User: What surface does this nanobody cover on its target, a response regulatory domain-containing protein from unclassified Elusimicrobiota?

Target: MGPDSKQILVIDDSALNRKYLEILLTNSGFRVHLAANGEEGLRKIETLHPDLVIMDVVMPNINGWEACRRIRAAIVNDSIPIVVITSKNTPQDMLQAFEVGANEFISKPIDESEMLAAVDRLLQRGEGSSVAQKA

Starting nanobody: DVQLVESGGGLVQPGGSLRLSCAASESFFSRFQMAWYRQGPGEQRELVAVIMTSGKTVYADSVKGRFTISRDNAKNMVYLLMSNLRPEDTAVYYCNRRPPAPWGQGTQVTVSS

Predicted complex (target, then binder):
Amino acid sequence: MGPDSKQILVIDDSALNRKYLEILLTNSGFRVHLAANGEEGLRKIETLHPDLVIMDVVMPNINGWEACRRIRAAIVNDSIPIVVITSKNTPQDMLQAFEVGANEFISKPIDESEMLAAVDRLLQRGEGSSVAQKA
Amino acid sequence: DVQLVESGGGLVQPGGSLRLSCAASESFFSRFQMAWYRQGPGEQRELVAVIMTSGKTVYADSVKGRFTISRDNAKNMVYLLMSNLRPEDTAVYYCNRRPPAPWGQGTQVTVSS
């Protein structure tokens, strides 16, 4: 079922982080799309309708909190799972993630198993899913 | 089309404990962060505790160390274990999610001697 792969949009202003997440998620069987900033990310959500968004909080101009708020303001995007990545690990940041409508947050440095578990949980994929058997 | 049903409230003496439950009737419950709120007499509804889809939690300062939020995704349940209750914890307690669903009826907690 290659053409039905889940689509993930990664929004991060760091080229290194975008490439890292692209490789990680592609190796796990996802179609990955990239955006270098919040504005590009918001435009791509409207054209791609991704199954999940991963977004860094710290970005110039439109930061990840504001981007999340804008995504949730559109009814059509209300159900898209959003994982925010933050260098801040405070209760206030967790409350802000909740208030802006993020479904999960992950602090840096990114633990690969934590990221993949979050993605699988939010897309409702089981760990170790086998290739579908053809009748 | 989400329904949220709170239960487990009651009258309890100061220092006592209660466990509140929230049943959610919706698909994809595991995608939503969940929270408990409370509304005291004449007050605005205030956030008490949040639980993310991973199980990570955060609490209002007034309840830290006394309240524990938890969830059971298989049963579509959220819980609030309240211990060392104080008269100022008296309120109607509600659960909800983000994005918000229609509010349920809530469950009354009364802490009085």

Reply: It covers the target's helix around M94 and F98, the following loop and strand through F105, and a neighbouring helix bearing R121 and L122. Numbering is sequential along each chain, with no antibody scheme. Every structure and binding effect here is a computed prediction, not a measurement.

User: So if I introduce S30->T, does binding go down?

Reply: No, it is predicted to hold steady. This CDR1 serine only grazes target R121, L122 and Q124, and threonine grazes just R121. The starting design remains the incumbent, the best so far.

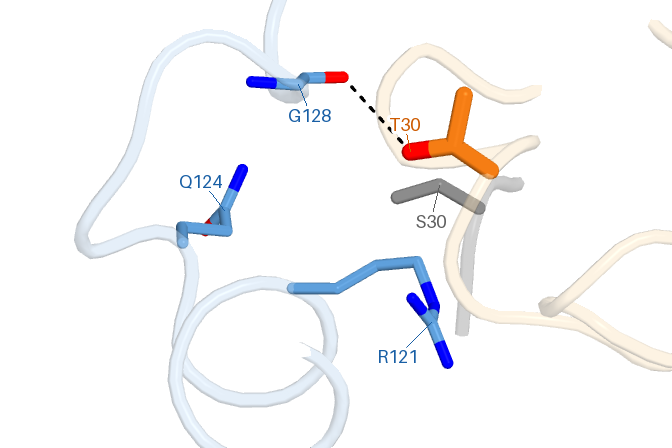
S30->T near target R121 and Q124, with the old side chain gray, the new one orange and target residues blue. Dashes in these pictures mark polar contacts in a single prediction; the text goes by what most predictions agree on, which may be fewer bonds.

User: Determine whether the F28->W + T53->S + S54->G + V58->Q mutant retains, exceeds or falls short of the incumbent's binding.

Reply: It retains it, as modelled. Binder S53 still hydrogen-bonds to target N103 and R121, but positions 53 and 54 lose their bonds to target E104. Binder W28 gains contact with target G128, and Q58 covers the same patch as valine. Gains may offset losses; nothing is carried forward.

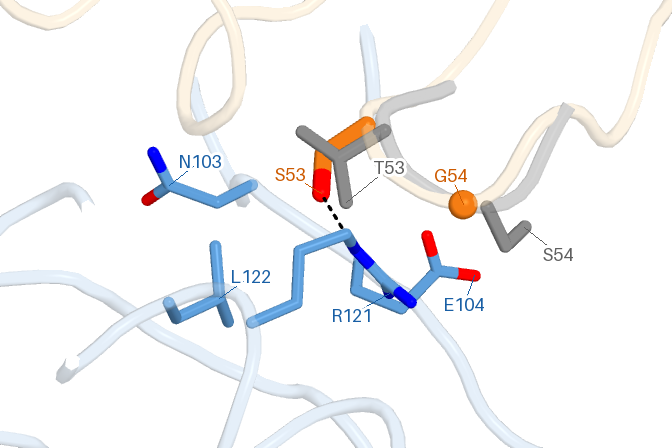
T53->S + S54->G beside target N103, E104 and R121.

User: Does S30->G + Q33->Y + V50->E + T57->I make this a better binder?

Reply: No, a far worse one by prediction, with no reliable placement on the target. In the incumbent, Q33 and V50 lie against target F98, and Q33 bonds to the target's A102 backbone. Added bulk or a buried charge could disrupt that, though no single change is isolated.

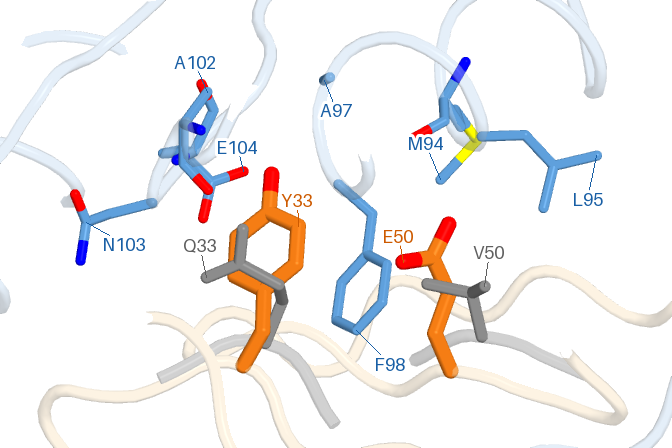
Q33->Y + V50->E around target F98 and A102.

User: Would the binder bind better or worse after M52->F?

Reply: Better, the prediction says. Methionine in this CDR2 position rests against target E104, while phenylalanine also reaches M94, A97, F98 and F105. The broad ring probably fills a largely hydrophobic hollow, outweighing binder T53's lost bond to target N103. This mutant becomes the incumbent.

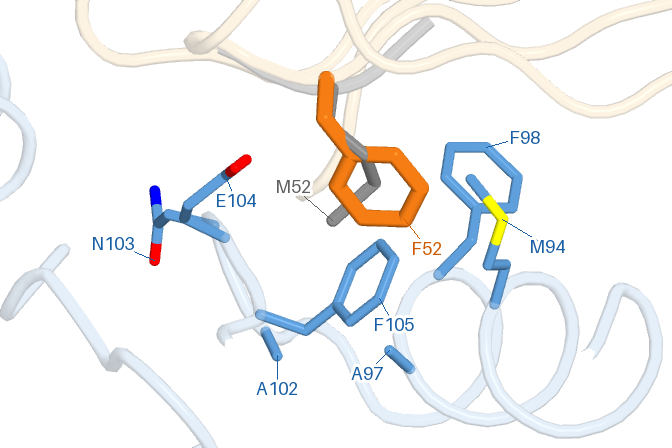
M52->F among target M94, A97, F98, E104 and F105.

User: Quick q: does V58->I make it bind the target better?

Reply: No, predicted binding is worse. Isoleucine keeps valine's contacts with target M94 and L95 but loses P91. The binder shifts, and its framework Y37 comes off target F98, suggesting that the extra methyl fits awkwardly.

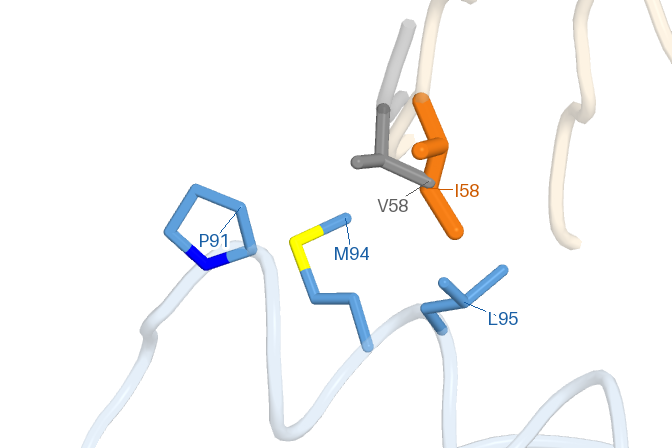
V58->I beside target P91, M94 and L95.

User: Would the T53->E mutant be a stronger or a weaker candidate?

Reply: Weaker, it seems from the prediction. Glutamate forms a salt bridge with target R121, but gives up threonine's hydrogen bonds to target E104 and R121 and its packing against L122. An ion pair apparently cannot replace that close fit, especially near the acidic E104.

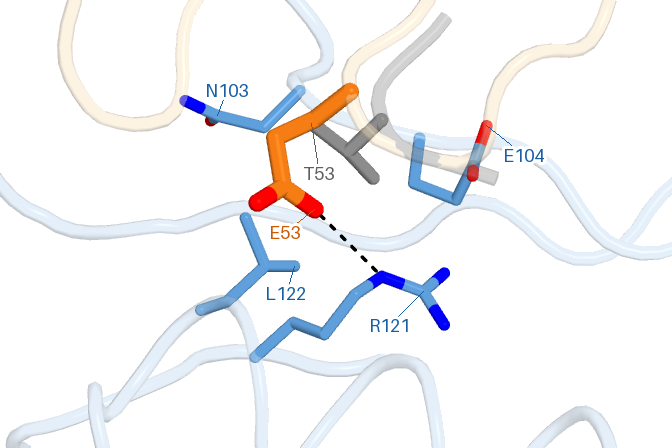
T53->E near target E104, R121 and L122.

User: If I introduce S30->A, does binding go down?

Reply: No, computed binding stays level. Serine brushes target R121 and Q124, and alanine makes no lasting contact, so the hydroxyl looks dispensable. The incumbent stays.

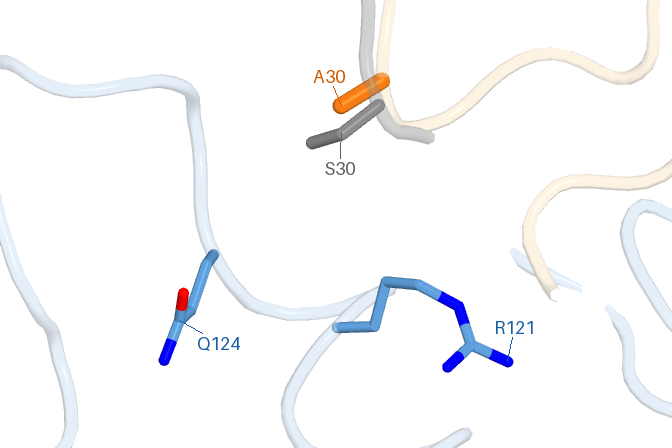
S30->A near target R121 and Q124.

User: Does R31->M + A35->W + F52->H + R98->F retain, exceed or fall short of the incumbent's binding?

Reply: It falls far short in the prediction, and no dependable binding arrangement emerges. Tryptophan may crowd target F98 where alanine fits, and histidine puts a polar ring in the hydrophobic hollow. Binder R98's salt bridge to target E99 also becomes impossible. Any of the changes could contribute.

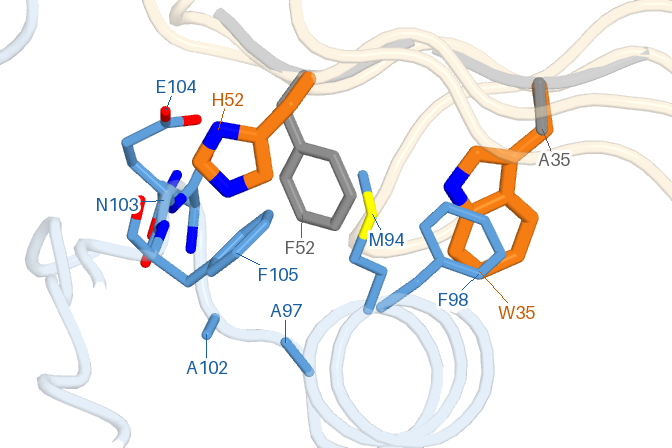
F52->H + A35->W, overlaid on the earlier design's pose, near target M94, F98 and F105.

User: Does R31->H + Q33->H make it a better binder?

Reply: No, it is predicted to be much worse, and its position on the target is uncertain. In the incumbent, R31 bonds through its backbone to target N103, while Q33 touches target F98 and bonds to the A102 backbone. Histidine may not reproduce glutamine's geometry, but the changes cannot be separated.

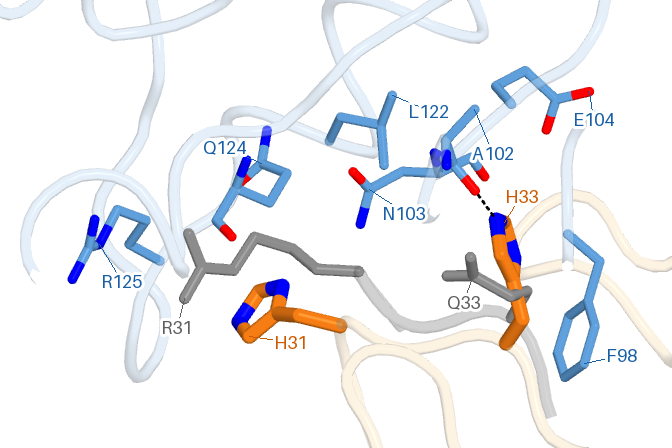
R31->H + Q33->H near target F98, A102, N103 and L122.

User: Better or worse after F28->K + T53->W + K56->F + V58->Y?

Reply: Worse, going by the model. Binder K56 forms salt bridges with target E104 and E114 and bonds to the F105 backbone; phenylalanine offers only packing. Binder W53 leans on target R121 without threonine's hydrogen bonds, Y58 loses target M94, and position 28 stays peripheral. The lost polar contacts are a plausible cause.

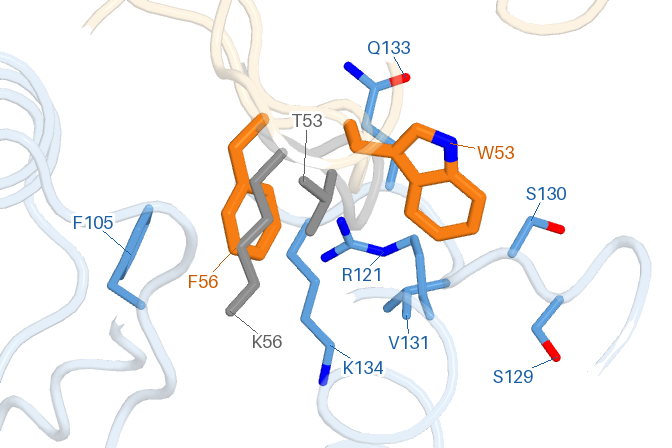
K56->F + T53->W near target F105 and R121.

User: Quick q: does V50->I improve binding?

Reply: No, it is expected to bind worse. Both side chains touch target F98, but binder Y37, T53 and V58 now lose contact with target F98, L122 and P91, respectively. A larger residue in this central spot may prop the surfaces apart.

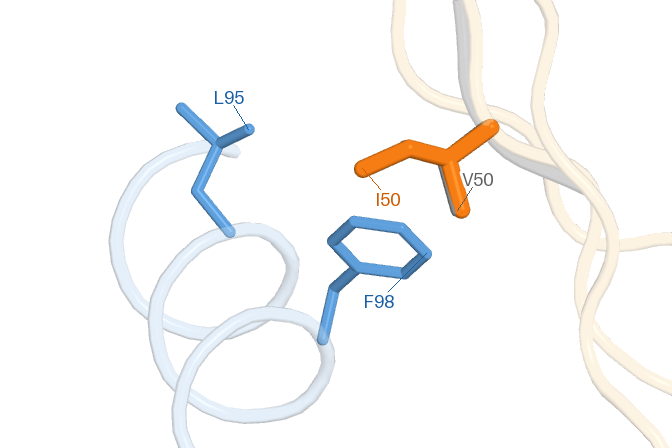
V50->I beside target L95 and F98.

User: Would R31->L give a stronger or a weaker candidate?

Reply: Weaker, as computed. Arginine lies against target L122 and bonds through its backbone to N103, whereas leucine finds no stable partner. Binder Y37 and T53 also lose packing, so arginine seems to help seat this incumbent.

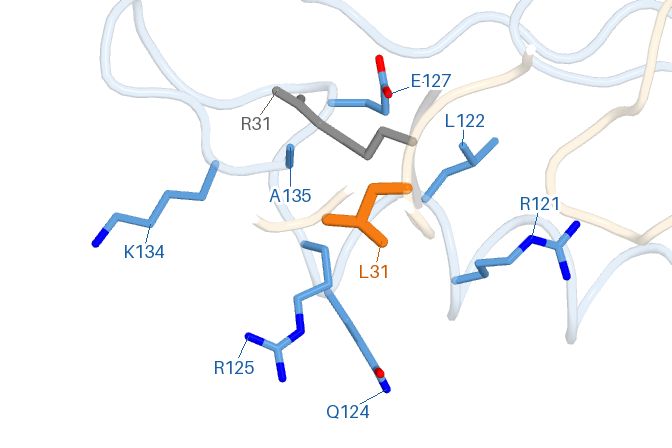
R31->L near target R121, L122 and Q124.

User: So if I introduce F28->E + V58->A, does binding go down?

Reply: No, predicted binding goes up. Binder A58 keeps target M94 and L95, though not P91, and binder L47 and V50 now reach target L95. The smaller side chain may let that helix settle closer, although binder R31 loses its former contacts and Y37 leaves target F98. Binder E28 has no lasting contact but could still contribute. Both changes enter the incumbent.

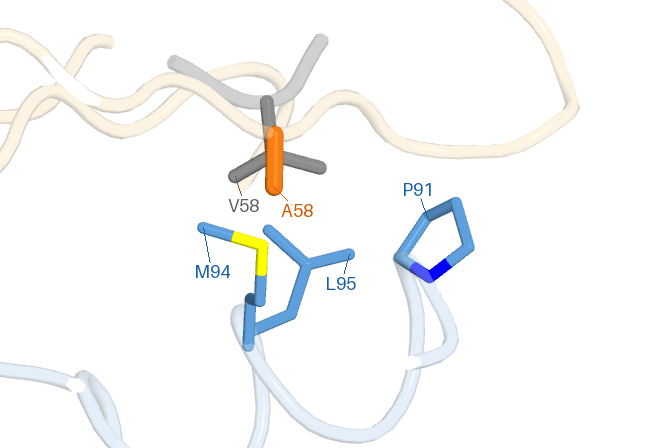
V58->A beside target P91, M94 and L95.

User: Determine whether R31->L + M34->Y + T57->V + R97->H retains, exceeds or falls short of the incumbent's binding.

Reply: It exceeds it in the prediction. Position 31 trades a bond to the target's L122 backbone for packing against Q124. The other changed residues only skim target F98 or M94, so their direct contacts explain little. Elsewhere, binder Y37 regains target F98 and bonds to E99, and binder T53 bonds to the target's N103 backbone again.

R31->L is unfavorable alone in the earlier incumbent, so either its setting matters or its companions compensate. All four changes are carried forward.

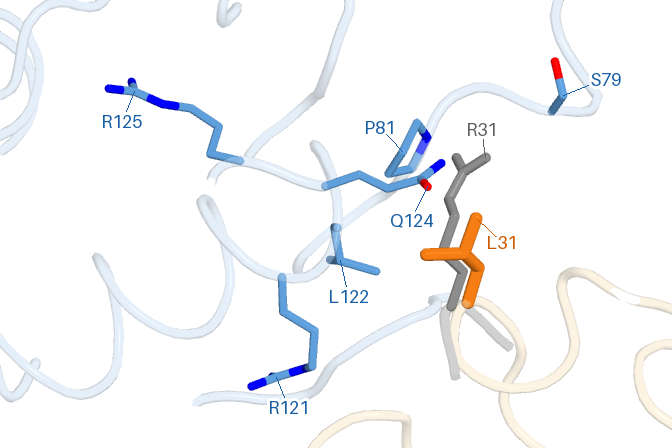
R31->L near target P81, L122 and Q124.

User: Does R98->L make this a better binder?

Reply: No, a far worse one, as modelled. This CDR3 arginine now forms a salt bridge and a hydrogen bond with target D78, despite the like charge of target R72 nearby. Leucine instead lies against target F98, E99 and G101, while binder Y37 and T53 lose their regained contacts. Hydrophobic packing apparently cannot replace the charged anchor.

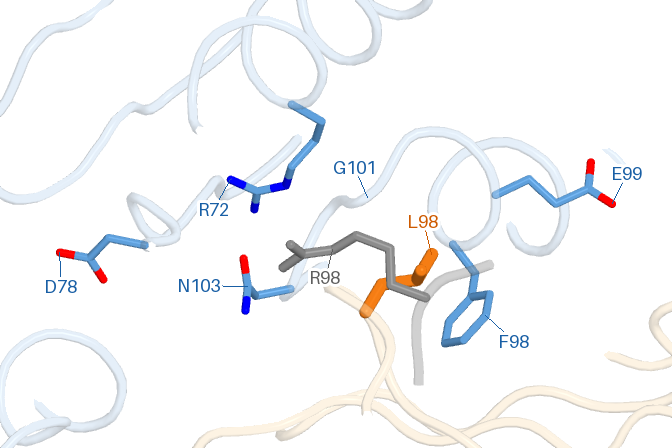
R98->L among target R72, D78, F98 and E99.

User: Which design comes out best?

Reply: The one carrying F28->E + R31->L + M34->Y + M52->F + T57->V + V58->A + R97->H. It is predicted to bind far better than the start, with a confidently modelled interface.

Final nanobody: DVQLVESGGGLVQPGGSLRLSCAASESEFSLFQYAWYRQGPGEQRELVAVIFTSGKVAYADSVKGRFTISRDNAKNMVYLLMSNLRPEDTAVYYCNHRPPAPWGQGTQVTVSS

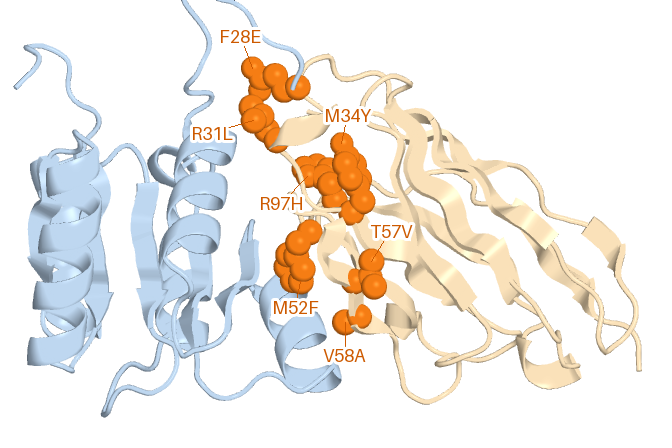
The final complex, with the target pale blue, the binder pale orange and side chains that differ from the start as orange spheres.

User: What does this target want from a binder?

Reply: The predictions favor a close fit around target F98, supplied by binder Q33, A35, Y37, V50 and P99, with phenylalanine at 52 reaching toward target M94 and F105. Alanine at binder 58 appears to suit the helix, though its benefit is not isolated.

Around that core they favor polar partners: a small hydrogen-bonding residue at binder 53 for target N103, E104 and R121, lysine at 56 for target E114, and arginine at 98 for target D78 or E99. Binder position 30 tolerates alanine or threonine, while 31 seems to depend on context.

They disfavor isoleucine at binder 50 or 58, glutamate at 53 and leucine at 98. Less certainly, since the evidence comes from combined changes, they warn against bulky rings at 33, 35 and 53 and a charge at 50.